# Designing a nanobody against UPF0102 protein E6F96_00960

The starting design is a 112-residue nanobody (VHH) directed at UPF0102 protein E6F96_00960 from Actinomycetota. All structures and binding outcomes here are computed predictions, not measurements.

Target sequence: MRAETGPAEKDHAPGRDPRRELGRLGETLAAAHLQRLGFEVLARNVRTRHGEIDMIAFDGHTLVFAEIKTRRAPMRQREIRPDQEPLHGLRASQRARLRRLAAAWLSERPAGLPFARAVRFDALGVVVDQSGALRRLQHVEQAW

Starting design: EVQLVESGGGLVQAGGSLRLSCVASGITLGDYFLAWYRQPPGNERDWVATIFRSNTYYADSVKGRFTVSRDNAKNTLYLQMNSLEPEDTATYYCWDFAHNIWGQGTLVTVSS

The predicted pose of the binder on its target:
């Protein structure tokens, strides 16, 4: 029923794209969250031949590939409904996609990462208010 | 624009020591994954050592003999190689994990 942006291309003014600004803010907040948990963010917005990985992080043991979804809280609404959560409707096909992107990125590295003991796929949902302040952060470890 | 330059290779007798350096330009090495690899003559490139934050990791064949370290103020990665053996003869490469960038390599020849 609701169509946010159909097939229409972006028509924002040059130099300022509110959706890009929101995504960057979400990634910054997600990075700070991962750093507080002891991770170093190795890369952001990594392009592979099959698409883009939002964030790659490592804590000396676990290499985490993370998908980050960011939303702005609706005006005049104090509580966020479940269907407004950034991770609402996360699907198995998105899981398969992130795994393929990670495999592609790893295949471009020298044989193996023998010092990484585990690989994990996480999802982070970030909600900010109209001022850009963090309202909610949902971190699902091993979401895929 | 972005470069890794290895140095410090040379000819050394078995049992000797060498210190390799890898200087980065165009990037800041910070807490990134940095690694040493080596390619023996006629062979594939093998992992040697990695440094991440304060943690160091070594291939079994070099544990106890080699030490990886870095100096962030000089943007330089080091490999101290002690008790060298003829089997350590190789071209040694510095590698930046995040950017998948290699240096040109520095040749180490261990004679005996």
């Amino acid at each position: 029923m609701r169509a946010e942006t159909g097939p229409a291309e972006k028509d924002h003014a040059p130099g300022r794209d509110p959706r890009r600004e929101l995504g960057r803010l979400g990634e910054t907040l997600a990075a700070a969250h991962l750093q507080r948990l002891g991770f170093e963010v190795l890369a952001r917005n990594v392009r592979t031949r099959h698409g883009e990985i939002d964030m790659i992080a490592f804590d000396g043991h676990t290499l985490v590939f993370a998908e980050i979804k960011t939303r702005r809280a609706p005006m005049r609404q104090r509580e966020i409904r479940p269907d407004q959560e950034p991770l609402h409707g996360l699907r198995a096909s998105q899981r398969a996609r992130l795994r393929r992107l990670a495999a592609a990125w790893l295949s471009e590295r020298p044989a193996g990462l023998p010092f990484a003991r585990a690989v994990r796929f996480d999802a982070l949902g970030v909600v900010v208010d109209q001022s850009g302040a963090l309202r909610r952060l949902q971190h699902v470890e091993q979401a895929w | 624009e972005v470069q890794l330059v290895e140095s410090g290779g040379g000819l050394v007798q078995a049992g000797g020591s060498l210190r390799l350096s890898c200087v980065a330009s165009g990037i800041t090495l910070g807490d990134y994954f940095l690694a040493w690899y080596r390619q023996p003559p006629g062979n594939e490139r093998d992992w040697v050592a990695t440094i991440f934050r304060s943690n160091t990791y070594y291939a079994d064949s070099v544990k106890g003999r080699f030490t990886v370290s870095r100096d962030n103020a000089k943007n330089t990665l080091y490999l101290q190689m002690n008790s060298l053996e003829p089997e350590d003869t190789a071209t040694y490469y510095c590698w930046d994990f995040a950017h998948n960038i290699w240096g040109q390599g520095t040749l180490v020849t261990v004679s005996s």

Residues are numbered sequentially along each chain, not by an antibody scheme. The nanobody's CDR1 and CDR2 lie against target strands bearing Glu40, Leu42 and Phe58, and against nearby loops. CDR3 reaches the helix around the target's Trp105 and the loop that follows, where the nanobody's framework also rests on Pro110 and Pro114.

## Trial 1. Asparagine 100 to tyrosine

For this binder, mutating asparagine 100 to tyrosine is predicted to hinder binding. Asn100, in CDR3, hydrogen-bonds to the backbone of the target's Glu108. The variant cannot be placed with confidence, perhaps because a long aromatic side chain cannot reproduce that close bond. Asn100 stays.

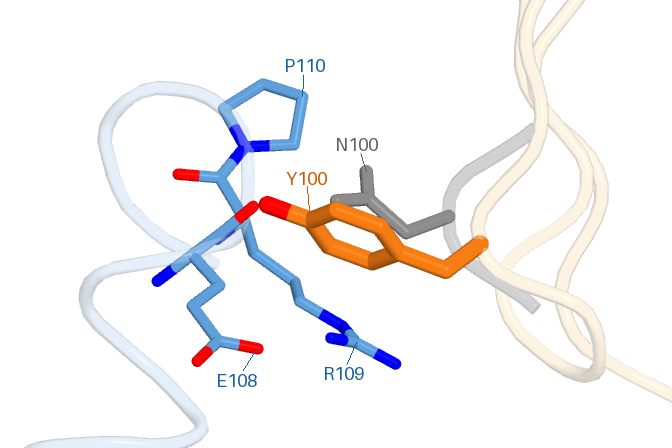
Asparagine 100 (gray) to tyrosine (orange), overlaid on the earlier pose, with the target's Glu108, Arg109 and Pro110 in blue. Only one of the repeated predictions is pictured each time, with dashes for its possible hydrogen bonds; the text follows the consensus of the predictions, so the two can differ.

## Trial 2. Asparagine 100 to aspartate

The modelled outcome of changing asparagine 100 to aspartate is a loss of binding. Again no reliable pose emerges. Aspartate has asparagine's shape but lacks its amide donor, which the target's Glu108 backbone probably needs. The mutation is dropped.

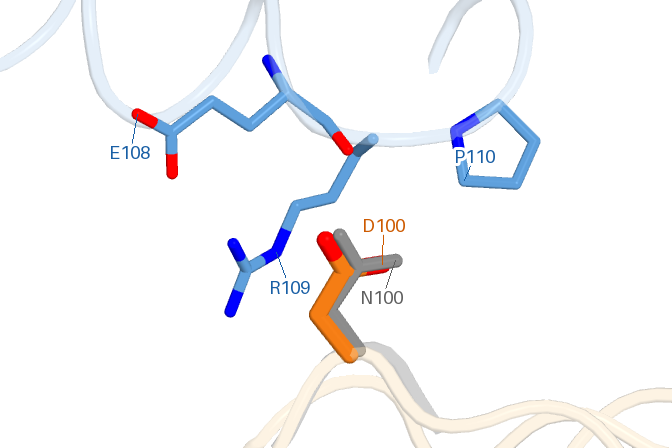
Asparagine 100 to aspartate, overlaid on the earlier pose near the target's Glu108, Arg109 and Pro110.

## Trial 3. Aspartate 31 to serine

With aspartate 31 changed to serine, the binder is expected to bind better than the best design so far. Asp31, in CDR1, puts a negative charge close to the target's Glu40. Neutral serine only grazes that residue, so the gain likely comes from relieving repulsion. Ser31 is carried forward.

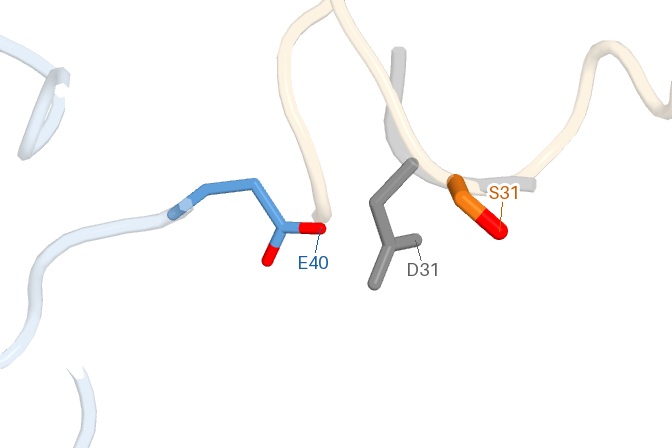
Aspartate 31 to serine beside the target's Glu40.

## Trial 4. Phenylalanine 33 to tyrosine

According to the prediction, the phenylalanine 33 to tyrosine variant binds far worse than the best design so far. Phe33, in CDR1, sits against the target's Leu42, Phe58 and Phe115. The variant's placement is uncertain, and a hydroxyl is plausibly costly to bury in this nonpolar patch. It is not kept.

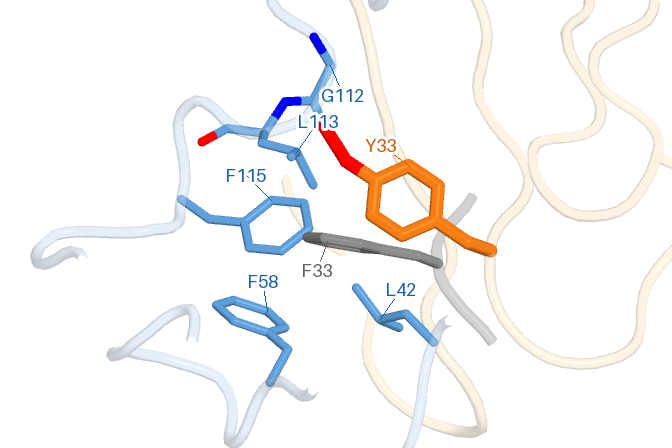
Phenylalanine 33 to tyrosine among the target's Leu42, Phe58, Leu113 and Phe115.

## Trial 5. Tyrosine 57 to serine and alanine 98 to tyrosine

Mutating tyrosine 57 to serine and alanine 98 to tyrosine lowers the predicted affinity. Tyr57, in CDR2, hydrogen-bonds to the target's Gly60 backbone and rests on Gly60 and Phe115. Ala98, in CDR3, makes a backbone hydrogen bond to the target's Arg109. No dependable pose results. Lost reach at 57 or added bulk at 98 could be responsible, and both mutations are dropped.

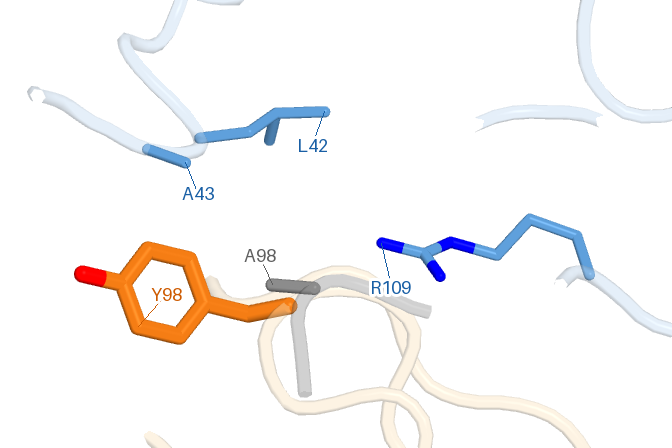
Alanine 98 to tyrosine near the target's Leu42, Ala43 and Arg109.

## Trial 6. Arginine 53 to leucine

For this binder, changing arginine 53 to leucine is computed to be binding-neutral. Arg53, in CDR2, forms a salt bridge with the target's Glu40 and hydrogen-bonds to its Gly38 and Phe39 backbone. Leucine can do neither, and the nanobody adopts a different pose, with Leu53 against the target's Arg99, Val119 and Phe121. The tie therefore does not show that the original site tolerates leucine. Arg53 stays.

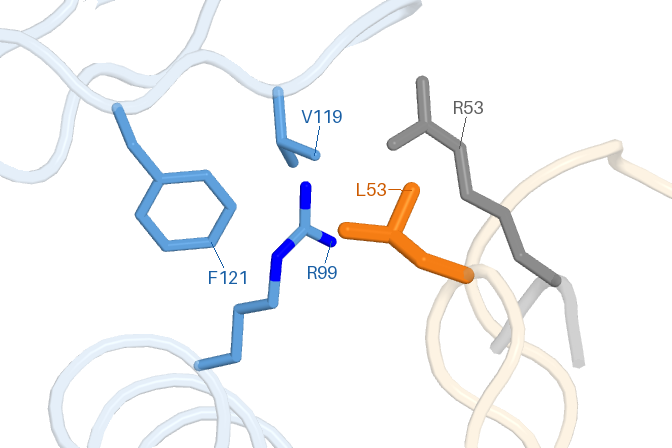
Arginine 53 to leucine, with the old binder overlaid on the new pose, near the target's Arg99, Val119 and Phe121.

## Trial 7. Phenylalanine 97 to arginine

The predicted outcome of mutating phenylalanine 97 to arginine is a large loss of binding. Phe97, in CDR3, nestles among the target's Leu42, Leu63, Trp105, Arg109 and Leu113, and its backbone hydrogen-bonds to Arg109. The variant finds no convincing pose. A positive charge probably suits neither this greasy pocket nor the arginine at its edge, and Phe97 remains.

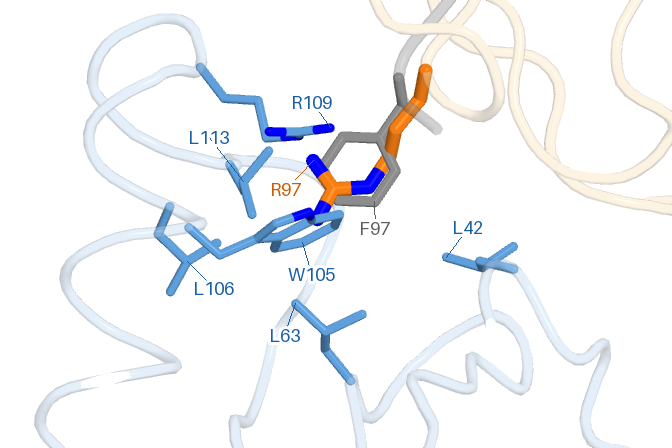
Phenylalanine 97 to arginine, overlaid on the earlier pose among the target's Leu42, Leu63, Trp105, Arg109 and Leu113.

## Trial 8. Leucine 29 to arginine

With leucine 29 changed to arginine, the binder is modelled to bind better than the best design so far. Leu29, in CDR1, has no consistent target contact, and arginine only brushes the target's Arg44 and Asn45. Elsewhere, Ala98 gains contact with the target's Leu42, while Trp47 loses contact with its Phe115. These small changes do not clearly explain the gain. Arg29 is carried forward.

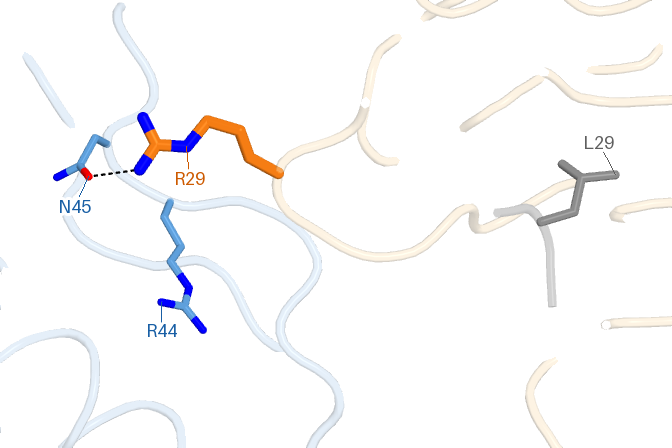
Leucine 29 to arginine, with the old binder overlaid on the new pose, near the target's Arg44 and Asn45.

## Trial 9. Phenylalanine 52 to leucine and tyrosine 57 to phenylalanine

According to the prediction, changing phenylalanine 52 to leucine and tyrosine 57 to phenylalanine leaves binding far worse. Phe52, in CDR2, covers the target's Glu40, Phe58, Asp59 and Gly60. The pair removes that flat ring along with the Tyr57 hydroxyl, the likely partner of the target's Gly60 backbone, and the pose becomes uncertain. Either loss could matter, and neither mutation is kept.

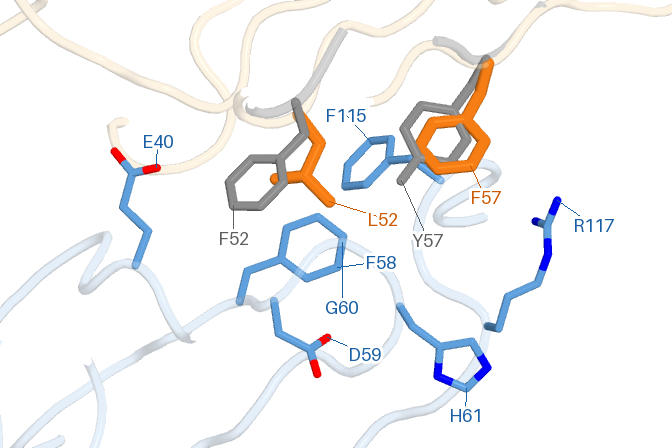
Phenylalanine 52 to leucine and tyrosine 57 to phenylalanine, overlaid on the earlier pose near the target's Glu40, Phe58, Asp59, Gly60 and Phe115.

## Trial 10. Asparagine 100 to arginine

Mutating asparagine 100 to arginine lowers the computed affinity. Arg100 leans on the target's Trp105, giving up asparagine's bond to Glu108 and contact with Arg109. The pose shifts, and Phe97 loses its hold on the target's Leu63 and Arg109. New contacts from Phe33 and Trp47 to the target's Leu113 and Phe115, respectively, apparently do not compensate. Asn100 stays.

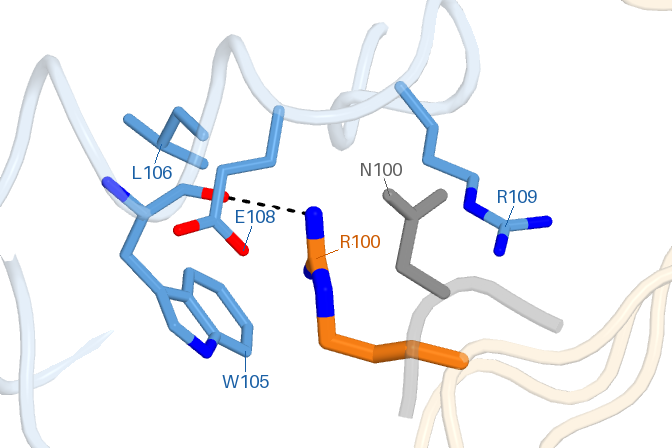
Asparagine 100 to arginine near the target's Trp105, Leu106, Glu108 and Arg109.

## Trial 11. Tryptophan 95 to methionine

For this binder, changing tryptophan 95 to methionine is expected to hinder binding greatly. Trp95, in CDR3, lies against the target's Arg109, Pro110 and Phe115, whereas methionine makes no lasting contact. The nanobody shifts, and Phe97 comes away from the target's Leu42, Leu63 and Trp105. The broad indole ring seems to hold CDR3 in position, and it is retained.

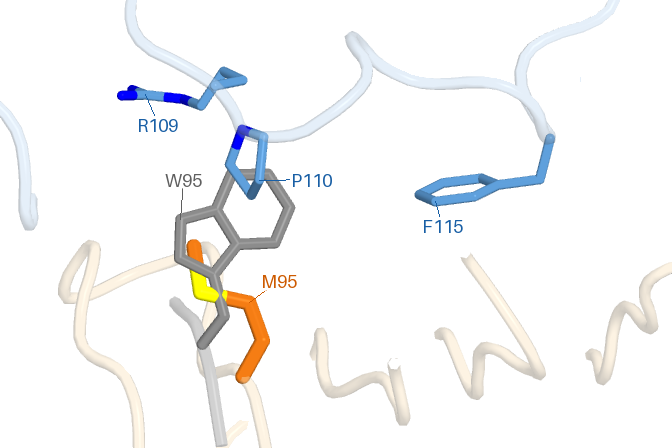
Tryptophan 95 to methionine beside the target's Arg109, Pro110 and Phe115.

## Trial 12. Phenylalanine 33 to isoleucine and histidine 99 to asparagine

The modelled outcome of mutating phenylalanine 33 to isoleucine and histidine 99 to asparagine is a large gain in binding. Ile33 keeps the contacts with the target's Leu42, Phe58 and Phe115. Asn99, in CDR3, only skims the target's Arg109, as histidine does. The binder's Tyr32 now hydrogen-bonds to the target's Glu40 and rests against Glu40 and Leu42. A smaller residue at 33 may let CDR1 settle closer, but the credit cannot be assigned to either mutation alone. Both are carried forward.

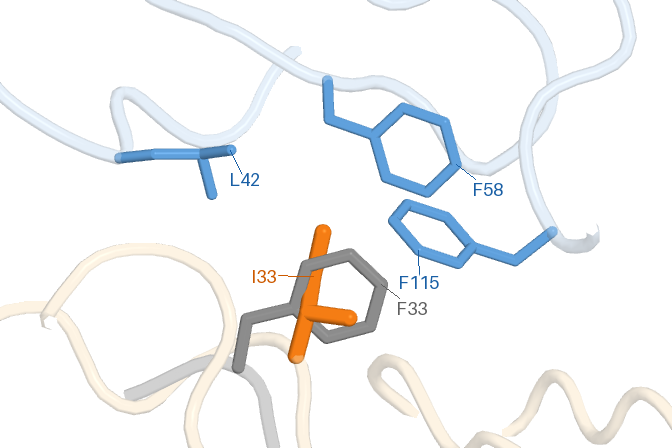
Phenylalanine 33 to isoleucine against the target's Leu42, Phe58 and Phe115.

## Trial 13. Isoleucine 33 to phenylalanine and leucine 34 to methionine

With isoleucine 33 changed to phenylalanine and leucine 34 to methionine, the binder is predicted to bind far worse than the best design so far. Phe33 meets the same target patch as isoleucine, and neither residue at 34 steadily touches the target. However, Tyr32 loses its hydrogen bond to the target's Glu40, and Phe97 leaves the target's Leu63 and Leu106. This fits a preference for less bulk at 33, though Met34 may contribute. Both are dropped.

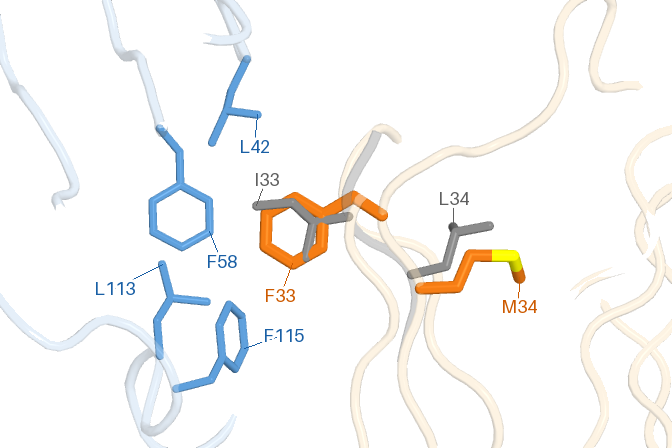
Isoleucine 33 to phenylalanine and leucine 34 to methionine near the target's Leu42, Phe58, Leu113 and Phe115.

## Trial 14. Phenylalanine 52 to tryptophan

According to the prediction, the phenylalanine 52 to tryptophan variant binds worse than the best design so far. Trp52 covers the same surface and adds a hydrogen bond to the target's Glu40. Yet Tyr32 loses its own bond to that glutamate, and Arg53 loses its bond to the target's Gly38 backbone. The larger ring appears to gain at its neighbors' expense, so Phe52 stays.

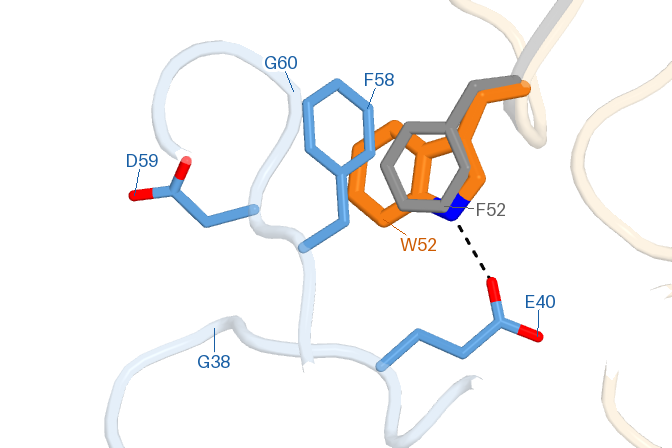
Phenylalanine 52 to tryptophan near the target's Gly38, Glu40, Phe58, Asp59 and Gly60.

## Trial 15. Asparagine 100 to serine

Mutating asparagine 100 to serine sharply lowers the expected affinity. Serine, probably too short, keeps no contact with the target's Glu108 or Arg109. The pose shifts, and Phe97 loses its backbone bond to the target's Arg109 and its packing against Leu63 and Leu106. Asn100 is retained, and seems to help seat its neighbors in CDR3.

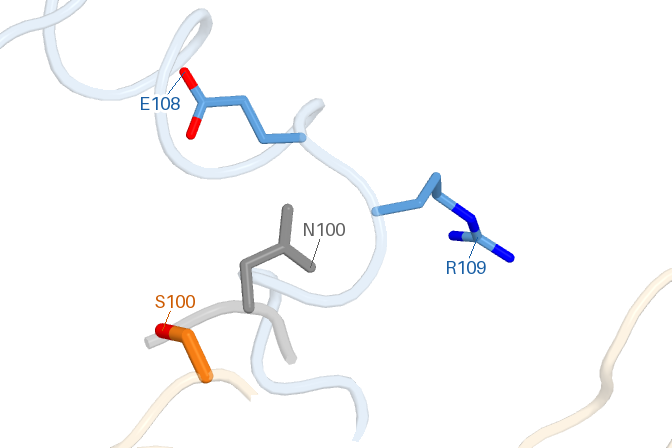
Asparagine 100 to serine beside the target's Glu108 and Arg109.

## Trial 16. Arginine 53 to lysine

For this binder, changing arginine 53 to lysine is predicted to be binding-neutral. Lysine keeps the salt bridge to the target's Glu40 and lies against that residue, but gives up the bond to the Gly38 backbone. In this pose, the charge pairing seems to matter more than that bond. With no gain, Arg53 stays.

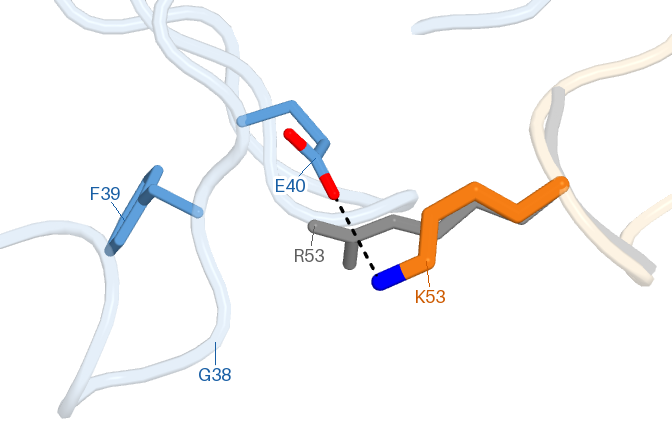
Arginine 53 to lysine near the target's Gly38, Phe39 and Glu40.

## Trial 17. Isoleucine 33 to threonine

The computed outcome of mutating isoleucine 33 to threonine is a large loss of binding. Threonine no longer holds the target's Leu42, Phe58 and Phe115, and Tyr32 comes away from the target's Glu40 and Leu42. Trp47 and Trp95 gain contact with the target's Phe115, apparently without making up the difference. Although branched like isoleucine, threonine is probably too small and polar here. Ile33 stays.

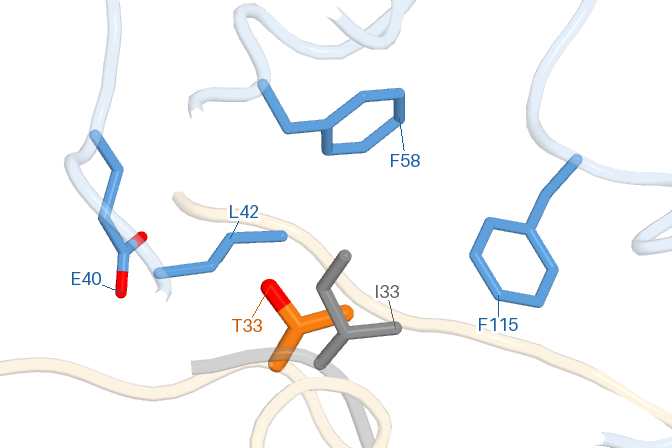
Isoleucine 33 to threonine near the target's Glu40, Leu42, Phe58 and Phe115.

## The final design

The best design overall comes from trial 12. It carries leucine 29 to arginine, aspartate 31 to serine, phenylalanine 33 to isoleucine and histidine 99 to asparagine. It is predicted to bind far better than the starting design, with a confidently modelled interface.

Final sequence: EVQLVESGGGLVQAGGSLRLSCVASGITRGSYILAWYRQPPGNERDWVATIFRSNTYYADSVKGRFTVSRDNAKNTLYLQMNSLEPEDTATYYCWDFANNIWGQGTLVTVSS

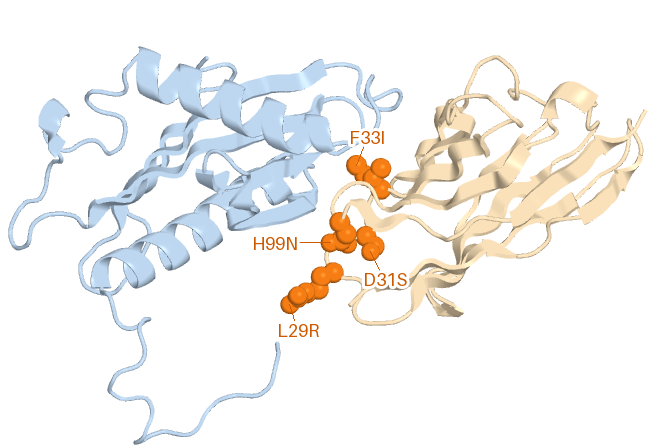
The whole final complex, with the target in pale blue, the binder in pale orange and the side chains that differ from the start as orange spheres.

## What this target wants from a binder

The predictions favor a nonpolar center. The binder's Phe97 fills the pocket around the target's Leu42, Leu63, Trp105 and Leu113, while its Trp95 lies on the target's Arg109 and Pro110. Binder position 33 needs a hydrophobic side chain against the target's Leu42, Phe58 and Phe115, and the best design uses isoleucine.

At the edges, they favor well-fitted polar contacts. Asparagine at binder position 100 bonds to the target's Glu108 backbone and outperforms every replacement tried. The target's Glu40 is well served by a neutral residue at binder position 31, a hydrogen bond from Tyr32, and arginine or lysine at 53. Phe52 and Tyr57 are worth keeping against the target's loop around Gly60, although Tyr57 is tested only alongside other mutations.

The predictions argue against a negative charge near the target's Glu40, a hydroxyl at binder position 33, a positive charge at 97, a slimmer side chain at 95 and extra bulk at 52. A new contact is of little use if it displaces those around it.